Editing a minibinder against a Siphonobacter reductase-like protein

The target is the NADPH-dependent FMN reductase-like domain-containing protein from Siphonobacter.

Target sequence: MKNTHQILAISGSLRAASVNNQILEKLSTQIPATITWNSYQELKQIPAFNPDLQVLPESVERFRNQLLQADGILICTPEYVFGIPGSLKNLLDWTVGFSSGEWAEKPTALITASTSGEKAHESLQFILNVLGTQISEETSVLISNARKRWNDAAVEQQLTSVLHTLIQHMQKR

Starting binder sequence: MKPYKDKTYGQQMEAATIYNLSKKEVKKQAKREGKPFTDEALYDFLSKLPEDARILGLARFDNLMAQ

The two are predicted to dock like this:
């Protein structure tokens, strides 16, 4: 039985003041001492996916290593133009073919926090399922009208529940 | 046939997509039949795909089984 576990936390927003980053920061203060929080910081450094390459860009290789080391993944993203932010989608494009199956059965949670968010949430749930992650309705939440609502008590409980369930899934592996 | 790791990332992406969608379908079929998912059922499914998809899907399968 593993006594410590690592969460890789990924914001889909490149904006420092994003509600998504604030949500992740708040959740990072709620983890038990046995959980290490690794906040992914290099989304801007991921070059556009190039299907003709056979050697990973260094920034993509660093993400691969962080993904491999993570016991659980927590994604918190806005919706941009009715979809997944282009930078986040670009990262995912590099990762589906990773040779060691780094996504497969990995406990994963999704928070979509935006004005609406329905289309991005639906699309990313589909992608994460096709990647083969361990994701379910209990580890997915859509927070519409997020700028106004993210600090509401009911929303905080939803977010805490998603985090708790993610941690339970990580500990059962 | 080229080993999975010698393929371009576009080829790996296509192979992984074929493999993942196939696995999802085999899991759904197993659930409808009240049976557990097995790698053998996935292999059989992949082996019946049209040639281009079959080659890529089996390359991904073989790579993951070697892990």

All structures here, and all verdicts on whether an edit strengthens, weakens or preserves binding, are computed rather than measured.

Problem: The starting binder is the current lead. L64M changes its Leu64, in helix 3, which grazes the target's loop residues Ser99, Ser100 and Gly101. Would leaving this edit out mean missing a better binder?

Solution: No, it is predicted to bind about the same, and the current lead stays. Met64 settles against the target's Gly101. One hydrophobic side chain replaces another of similar size, and this small, polar stretch of loop probably offers little to either.

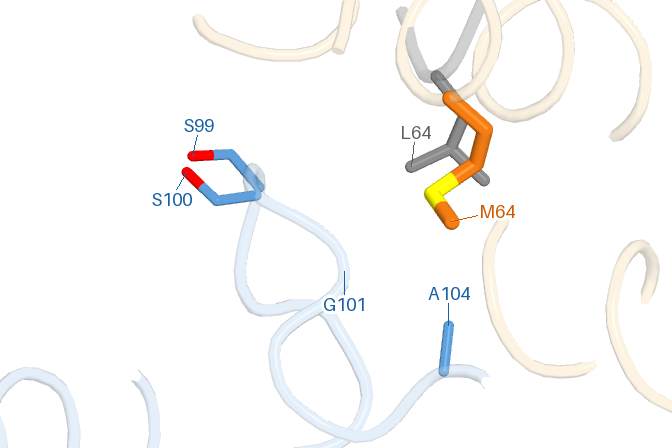
L64M beside the target's Ser99, Ser100 and Gly101, with the old side chain gray, the new one orange and target residues blue. Throughout, dashed lines are the polar contacts of just the one model drawn; the text counts only contacts that most of the models share.

Problem: Y4W/L21T changes two binder contacts. Tyr4, in the opening loop, hydrogen-bonds to the backbone of the target's Gly97 and rests on Ser99, while Leu21, in helix 1, lies against the target's Val130. Does the pair help, hurt or make no difference?

Solution: It hurts predicted binding badly and is set aside. The model cannot place this design reliably on the target. Tryptophan lacks tyrosine's hydroxyl, and threonine offers less hydrophobic surface than leucine, so either edit could be responsible.

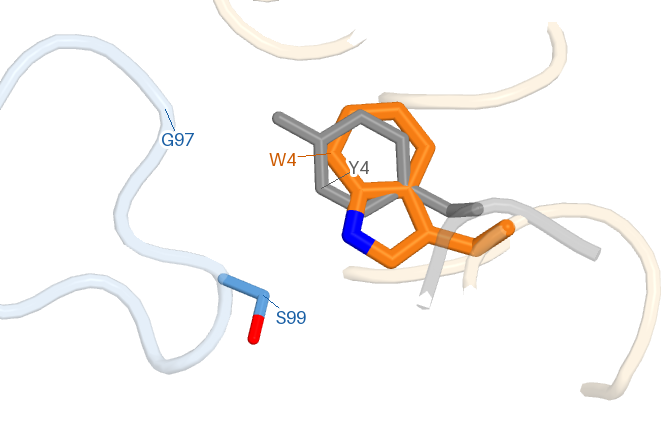
Y4W beside the target's Gly97 and Ser99.

Problem: K7Y replaces the binder's Lys7, a loop residue that only brushes the target's Gln54. Is it a gain, a loss or a wash?

Solution: A predicted loss, so the current lead stands. No dependable bound structure emerges, and the slight original contact does not explain the decline.

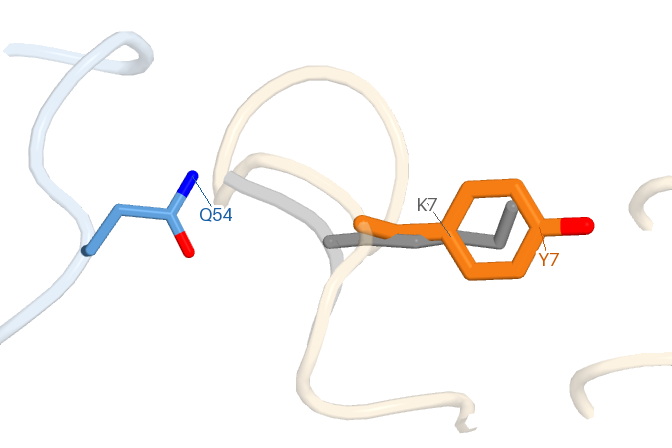
K7Y beside the target's Gln54.

Problem: The binder's Met13, in helix 1, sits against the target's Phe49 and Val96. After M13Q, how well does this binder bind?

Solution: Probably about as well as before, by prediction, and the edit is not carried forward. Gln13 keeps both contacts and adds a hydrogen bond to the backbone of the target's Asp93. That bond may just offset the cost of putting a polar amide against two hydrophobic side chains.

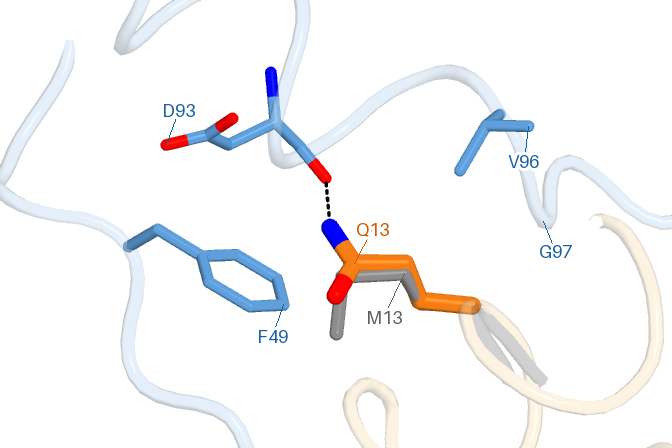
M13Q among the target's Phe49, Asp93 and Val96.

Problem: The backbone of the binder's Asp6, in the opening loop, hydrogen-bonds to the target's Gln54. The binder's Arg60, in helix 3, hydrogen-bonds to the backbone of the target's Gly97 and Phe98. Would a D6N/R60T design lose its grip?

Solution: Yes, its predicted grip loosens greatly, and it is discarded with its position on the target uncertain. Asparagine could keep a bond made through the backbone, whereas threonine probably cannot reach as far as arginine. That makes R60T a suspect, although the two edits are not tested separately.

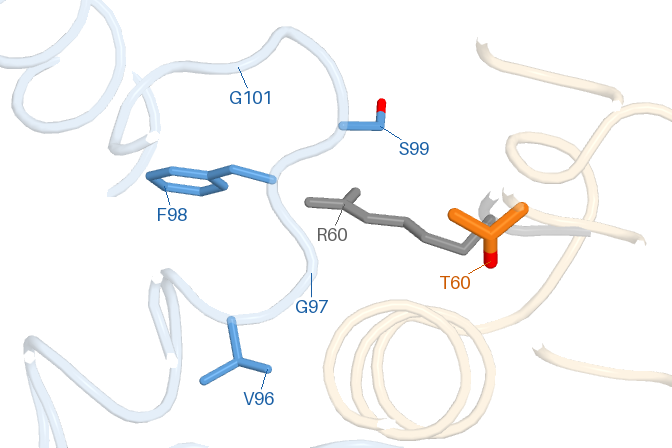
R60T beside the target's loop around Gly97 and Phe98.

Problem: T8I/Y19R replaces the binder's Thr8, a loop residue that hydrogen-bonds to the backbone of the target's Pro51 and touches Asp52 and Gln54. It also replaces the binder's Tyr19, in helix 1, which has no consistent target contact. Would skipping this design mean missing a better binder?

Solution: No, predicted binding falls sharply, and the current lead stays. The model finds no convincing way to dock it. Isoleucine has no hydroxyl for the Pro51 bond, and Arg19 might disturb the binder's own structure, but the cause cannot be assigned.

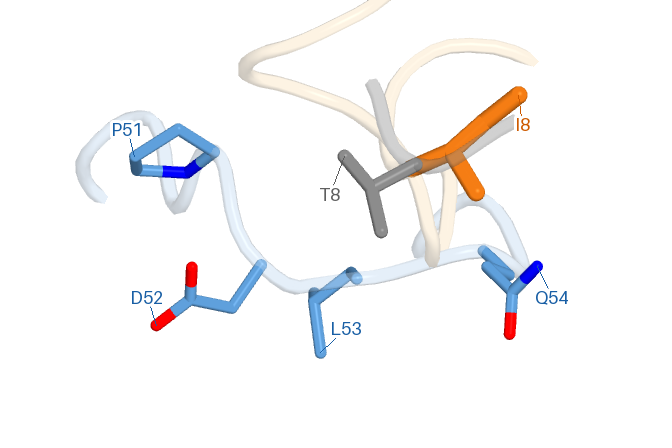
T8I, overlaid on the earlier design's pose, beside the target's Pro51, Asp52 and Gln54.

Problem: K2S shortens the binder's Lys2, a loop residue in glancing contact with the target's Gln54. Is this helpful, harmful or neutral?

Solution: Harmful to predicted binding, so Lys2 remains. The design has no trustworthy placement, and so faint a contact gives little clue why.

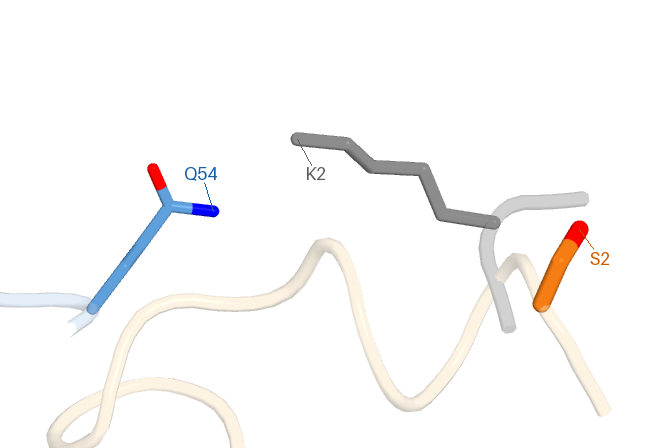
K2S, overlaid on the earlier design's pose, near the target's Gln54.

Problem: Y4S changes only the binder's Tyr4, which bonds to the target's Gly97 backbone and leans on Ser99. Gain, loss or wash?

Solution: A loss in the prediction, with no secure binding arrangement, and the current lead is unchanged. Serine has a hydroxyl but holds it close to the backbone. Since the design with tryptophan here also fares poorly, the site may need both tyrosine's reach and its hydroxyl.

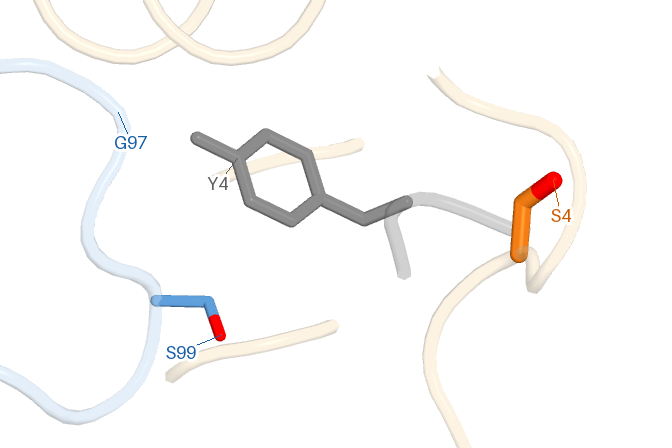
Y4S beside the target's Gly97 and Ser99.

Problem: K7Y/T8I changes neighbors in the binder's loop: Lys7, which skims the target's Gln54, and Thr8, which bonds to the target's Pro51 backbone and touches Asp52 and Gln54. How well does the binder bind afterward?

Solution: It is predicted to bind better than before and becomes the current lead, carrying both edits forward. Tyr7 still only skims Gln54, while Ile8 keeps the Asp52 and Gln54 contacts and gives up the hydrogen bond. These contacts do not explain the gain. Because K7Y alone is unfavorable, the two residues may shape the loop together.

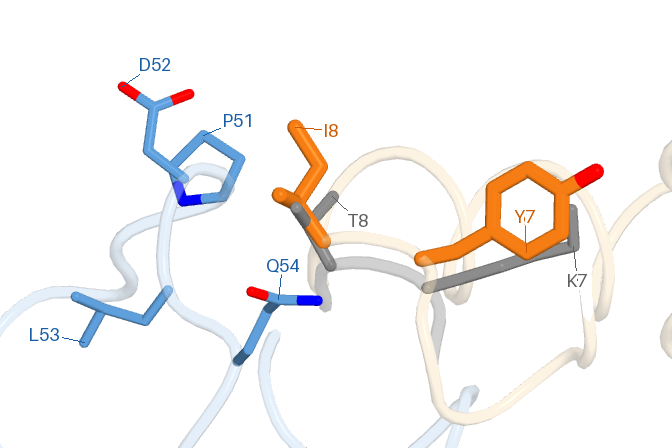
K7Y/T8I beside the target's Pro51, Asp52, Leu53 and Gln54.

Problem: In the current lead, Tyr7 in the loop lightly touches the target's Gln54, and Lys24 in helix 1 lightly touches the target's Asn129. Would Y7V/K24A loosen its hold?

Solution: Yes, the modelled hold is far weaker, and neither edit is kept. Where this design sits on the target is unclear. Both edits shrink side chains at the rim of the interface, but the small contacts at stake explain little and do not single out either one.

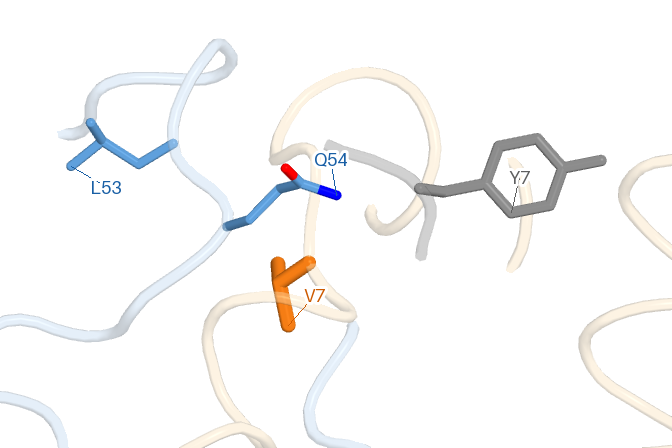
Y7V, overlaid on the earlier design's pose, near the target's Leu53 and Gln54.

Problem: K5D/N63L changes the binder's Lys5, a loop residue that now grazes the target's Gln54 and Ser99, and its Asn63, in helix 3, which hydrogen-bonds to the target's Ser99 backbone. Would dropping this design cost us a better binder?

Solution: No, it is expected to bind far less well, so it is dropped. The model cannot settle on a complex. Leucine's side chain cannot make the Ser99 bond, and Asp5 brings a negative charge to a loop that lies near the target's Asp52. Either could contribute.

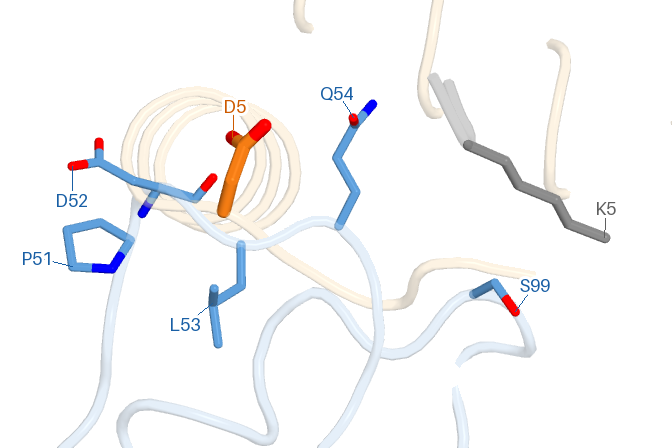
K5D, overlaid on the earlier design's pose, near the target's Asp52, Gln54 and Ser99.

Problem: K5Y puts an aromatic ring in place of the binder's Lys5, with its light contacts to the target's Gln54 and Ser99. Does it help, hurt or leave things level?

Solution: It hurts predicted binding greatly, leaving no reliable docked structure, and the current lead holds. Both designs that replace Lys5 do poorly, so its positive charge or flexibility may matter more than its contacts suggest.

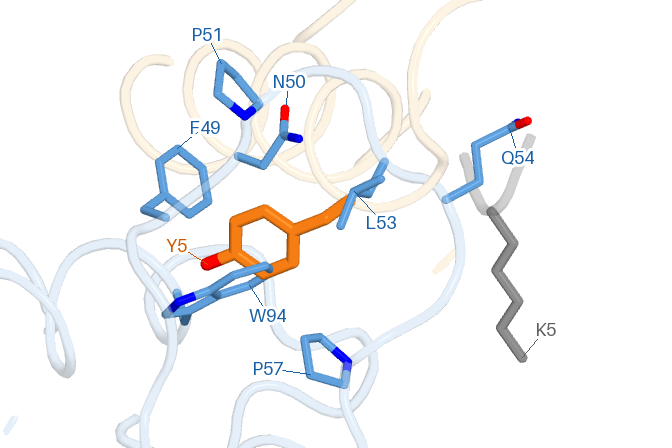
K5Y, overlaid on the earlier design's pose, near the target's Phe49, Pro51, Leu53, Gln54 and Trp94.

Problem: Y7K restores lysine in place of the binder's Tyr7, which just reaches the target's Gln54, and leaves Ile8 in place. Is that a gain, a loss or a wash?

Solution: A large predicted loss, with the binder's placement in doubt, so Tyr7 stays. This design amounts to T8I alone, which means neither half of K7Y/T8I reproduces what the pair achieves. The ring may steady the loop when isoleucine is next to it, though the target contacts do not show this.

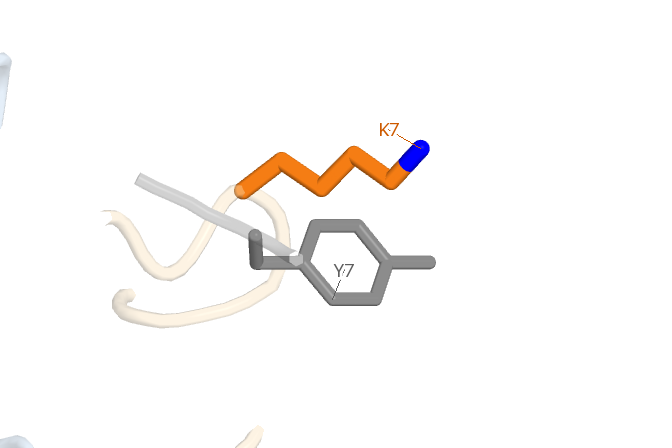
Y7K, with no target residue close enough to be drawn.

Problem: The binder's Tyr9, in helix 1, nestles against the target's Phe49, Leu53, Gln54, Val55, Leu56 and Trp94. It hydrogen-bonds to the backbone of Gln54 and Leu56, and its own backbone bonds to that of Pro51 and Leu53. How well does the binder bind after Y9L?

Solution: Far better, according to the prediction, and this design becomes the current lead. Leu9 keeps the backbone bonds to the target's Pro51 and Leu53 and fits against Leu53, Gln54, Leu56 and Trp94. It loses the other hydrogen bonds and the Phe49 and Val55 contacts. This largely hydrophobic pocket may hold a compact leucine more comfortably than a long ring with a polar tip, so more contacts need not mean a better fit.

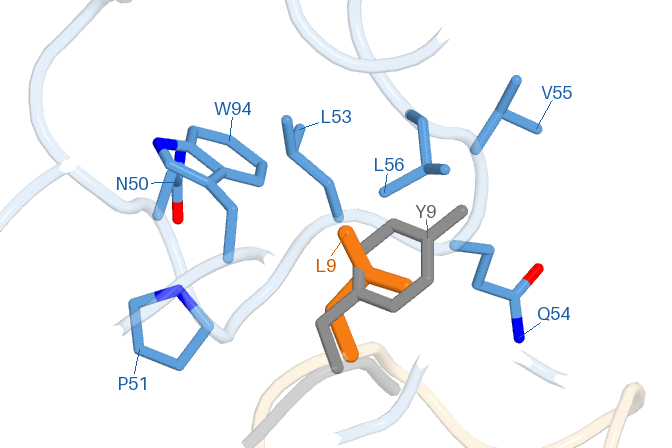
Y9L among the target's Pro51, Leu53, Gln54, Val55, Leu56 and Trp94.

Problem: M13Q is now applied to the current lead, where Met13 still lies against the target's Phe49 and Val96. Would this design lose grip?

Solution: Yes, the computed grip is much weaker, and Met13 is retained. Gln13 again touches both residues and bonds to the target's Asp93 backbone, so the contacts do not explain why a previously neutral edit is now costly. Perhaps, with Leu9 no longer reaching Phe49, the binder depends more on methionine to cover that patch.

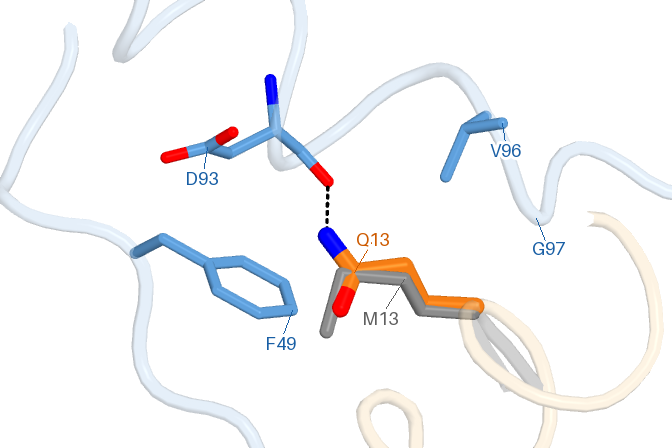
M13Q in the current lead, among the target's Phe49, Asp93 and Val96.

Problem: T17L replaces the binder's Thr17, in helix 1, which makes no lasting contact with the target. Would passing over this edit mean missing a better binder?

Solution: Yes, it is predicted to bind better and becomes the current lead. Leu17 reaches the target's Val96, joining the binder's Met13 and Ala16 there. The binder's Asn20 stops resting against the target's Val130 but keeps its hydrogen bond to that backbone. Leucine probably helps by covering more hydrophobic surface, and it also suits a helix better than threonine does.

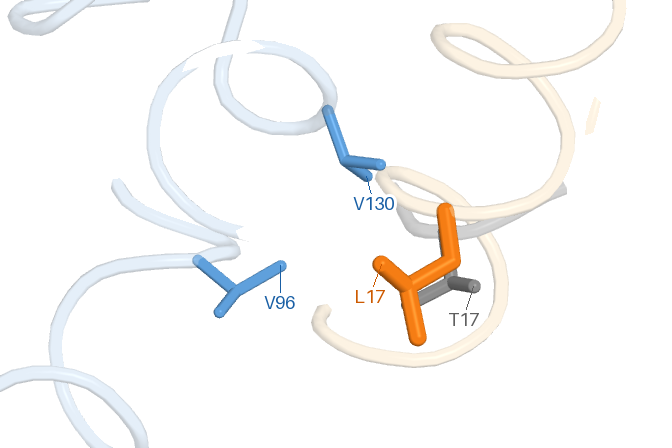
T17L near the target's Val96 and Val130.

The best design overall carries K7Y/T8I/Y9L/T17L. It is predicted to bind far better than the starting binder, and its interface is modelled with confidence.

Final binder sequence: MKPYKDYILGQQMEAALIYNLSKKEVKKQAKREGKPFTDEALYDFLSKLPEDARILGLARFDNLMAQ

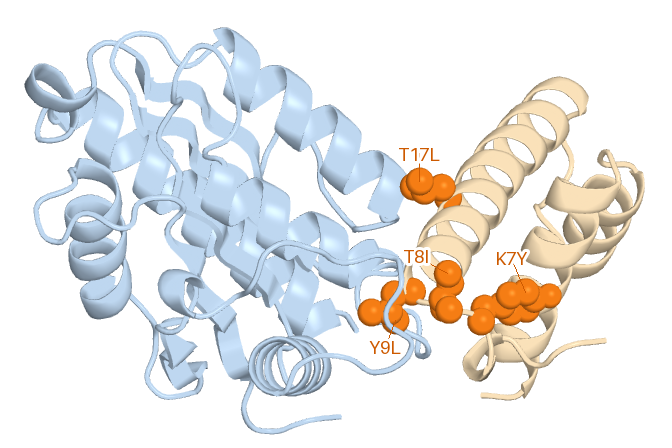
The whole final complex, with the target pale blue, the binder pale orange and the side chains that differ from the start as orange spheres.

For this target, the predictions favor a hydrophobic face on the binder's helix 1. Position 9 does best with a compact leucine against the target's Leu53, Leu56 and Trp94. Met13, Ala16 and Leu17 gather on the target's Val96, with Met13 also covering Phe49, and Leu21 meets the target's Val130. In the binder's opening loop, Tyr7 and Ile8 are favored as a pair.

Around this core, the favored design holds the target's backbone with hydrogen bonds: binder Tyr4 to Gly97, Arg60 to Gly97 and Phe98, Asn63 to Ser99, and Asn20 to Val130. The binder's own backbone at positions 6, 9 and 10 binds the target's loop from Pro51 to Gln54, and its Lys27 forms a salt bridge with the target's Glu105. Of these polar side chains, only Tyr4 is tested alone, so the case for the others is less certain.

The predictions argue against shortening Tyr4, making position 13 polar in the improved binder, or casually replacing Lys2, Lys5 or Tyr7 because their contacts look slight. Position 64 tolerates either leucine or methionine in the starting binder, but any edit is best rechecked once its neighbors change.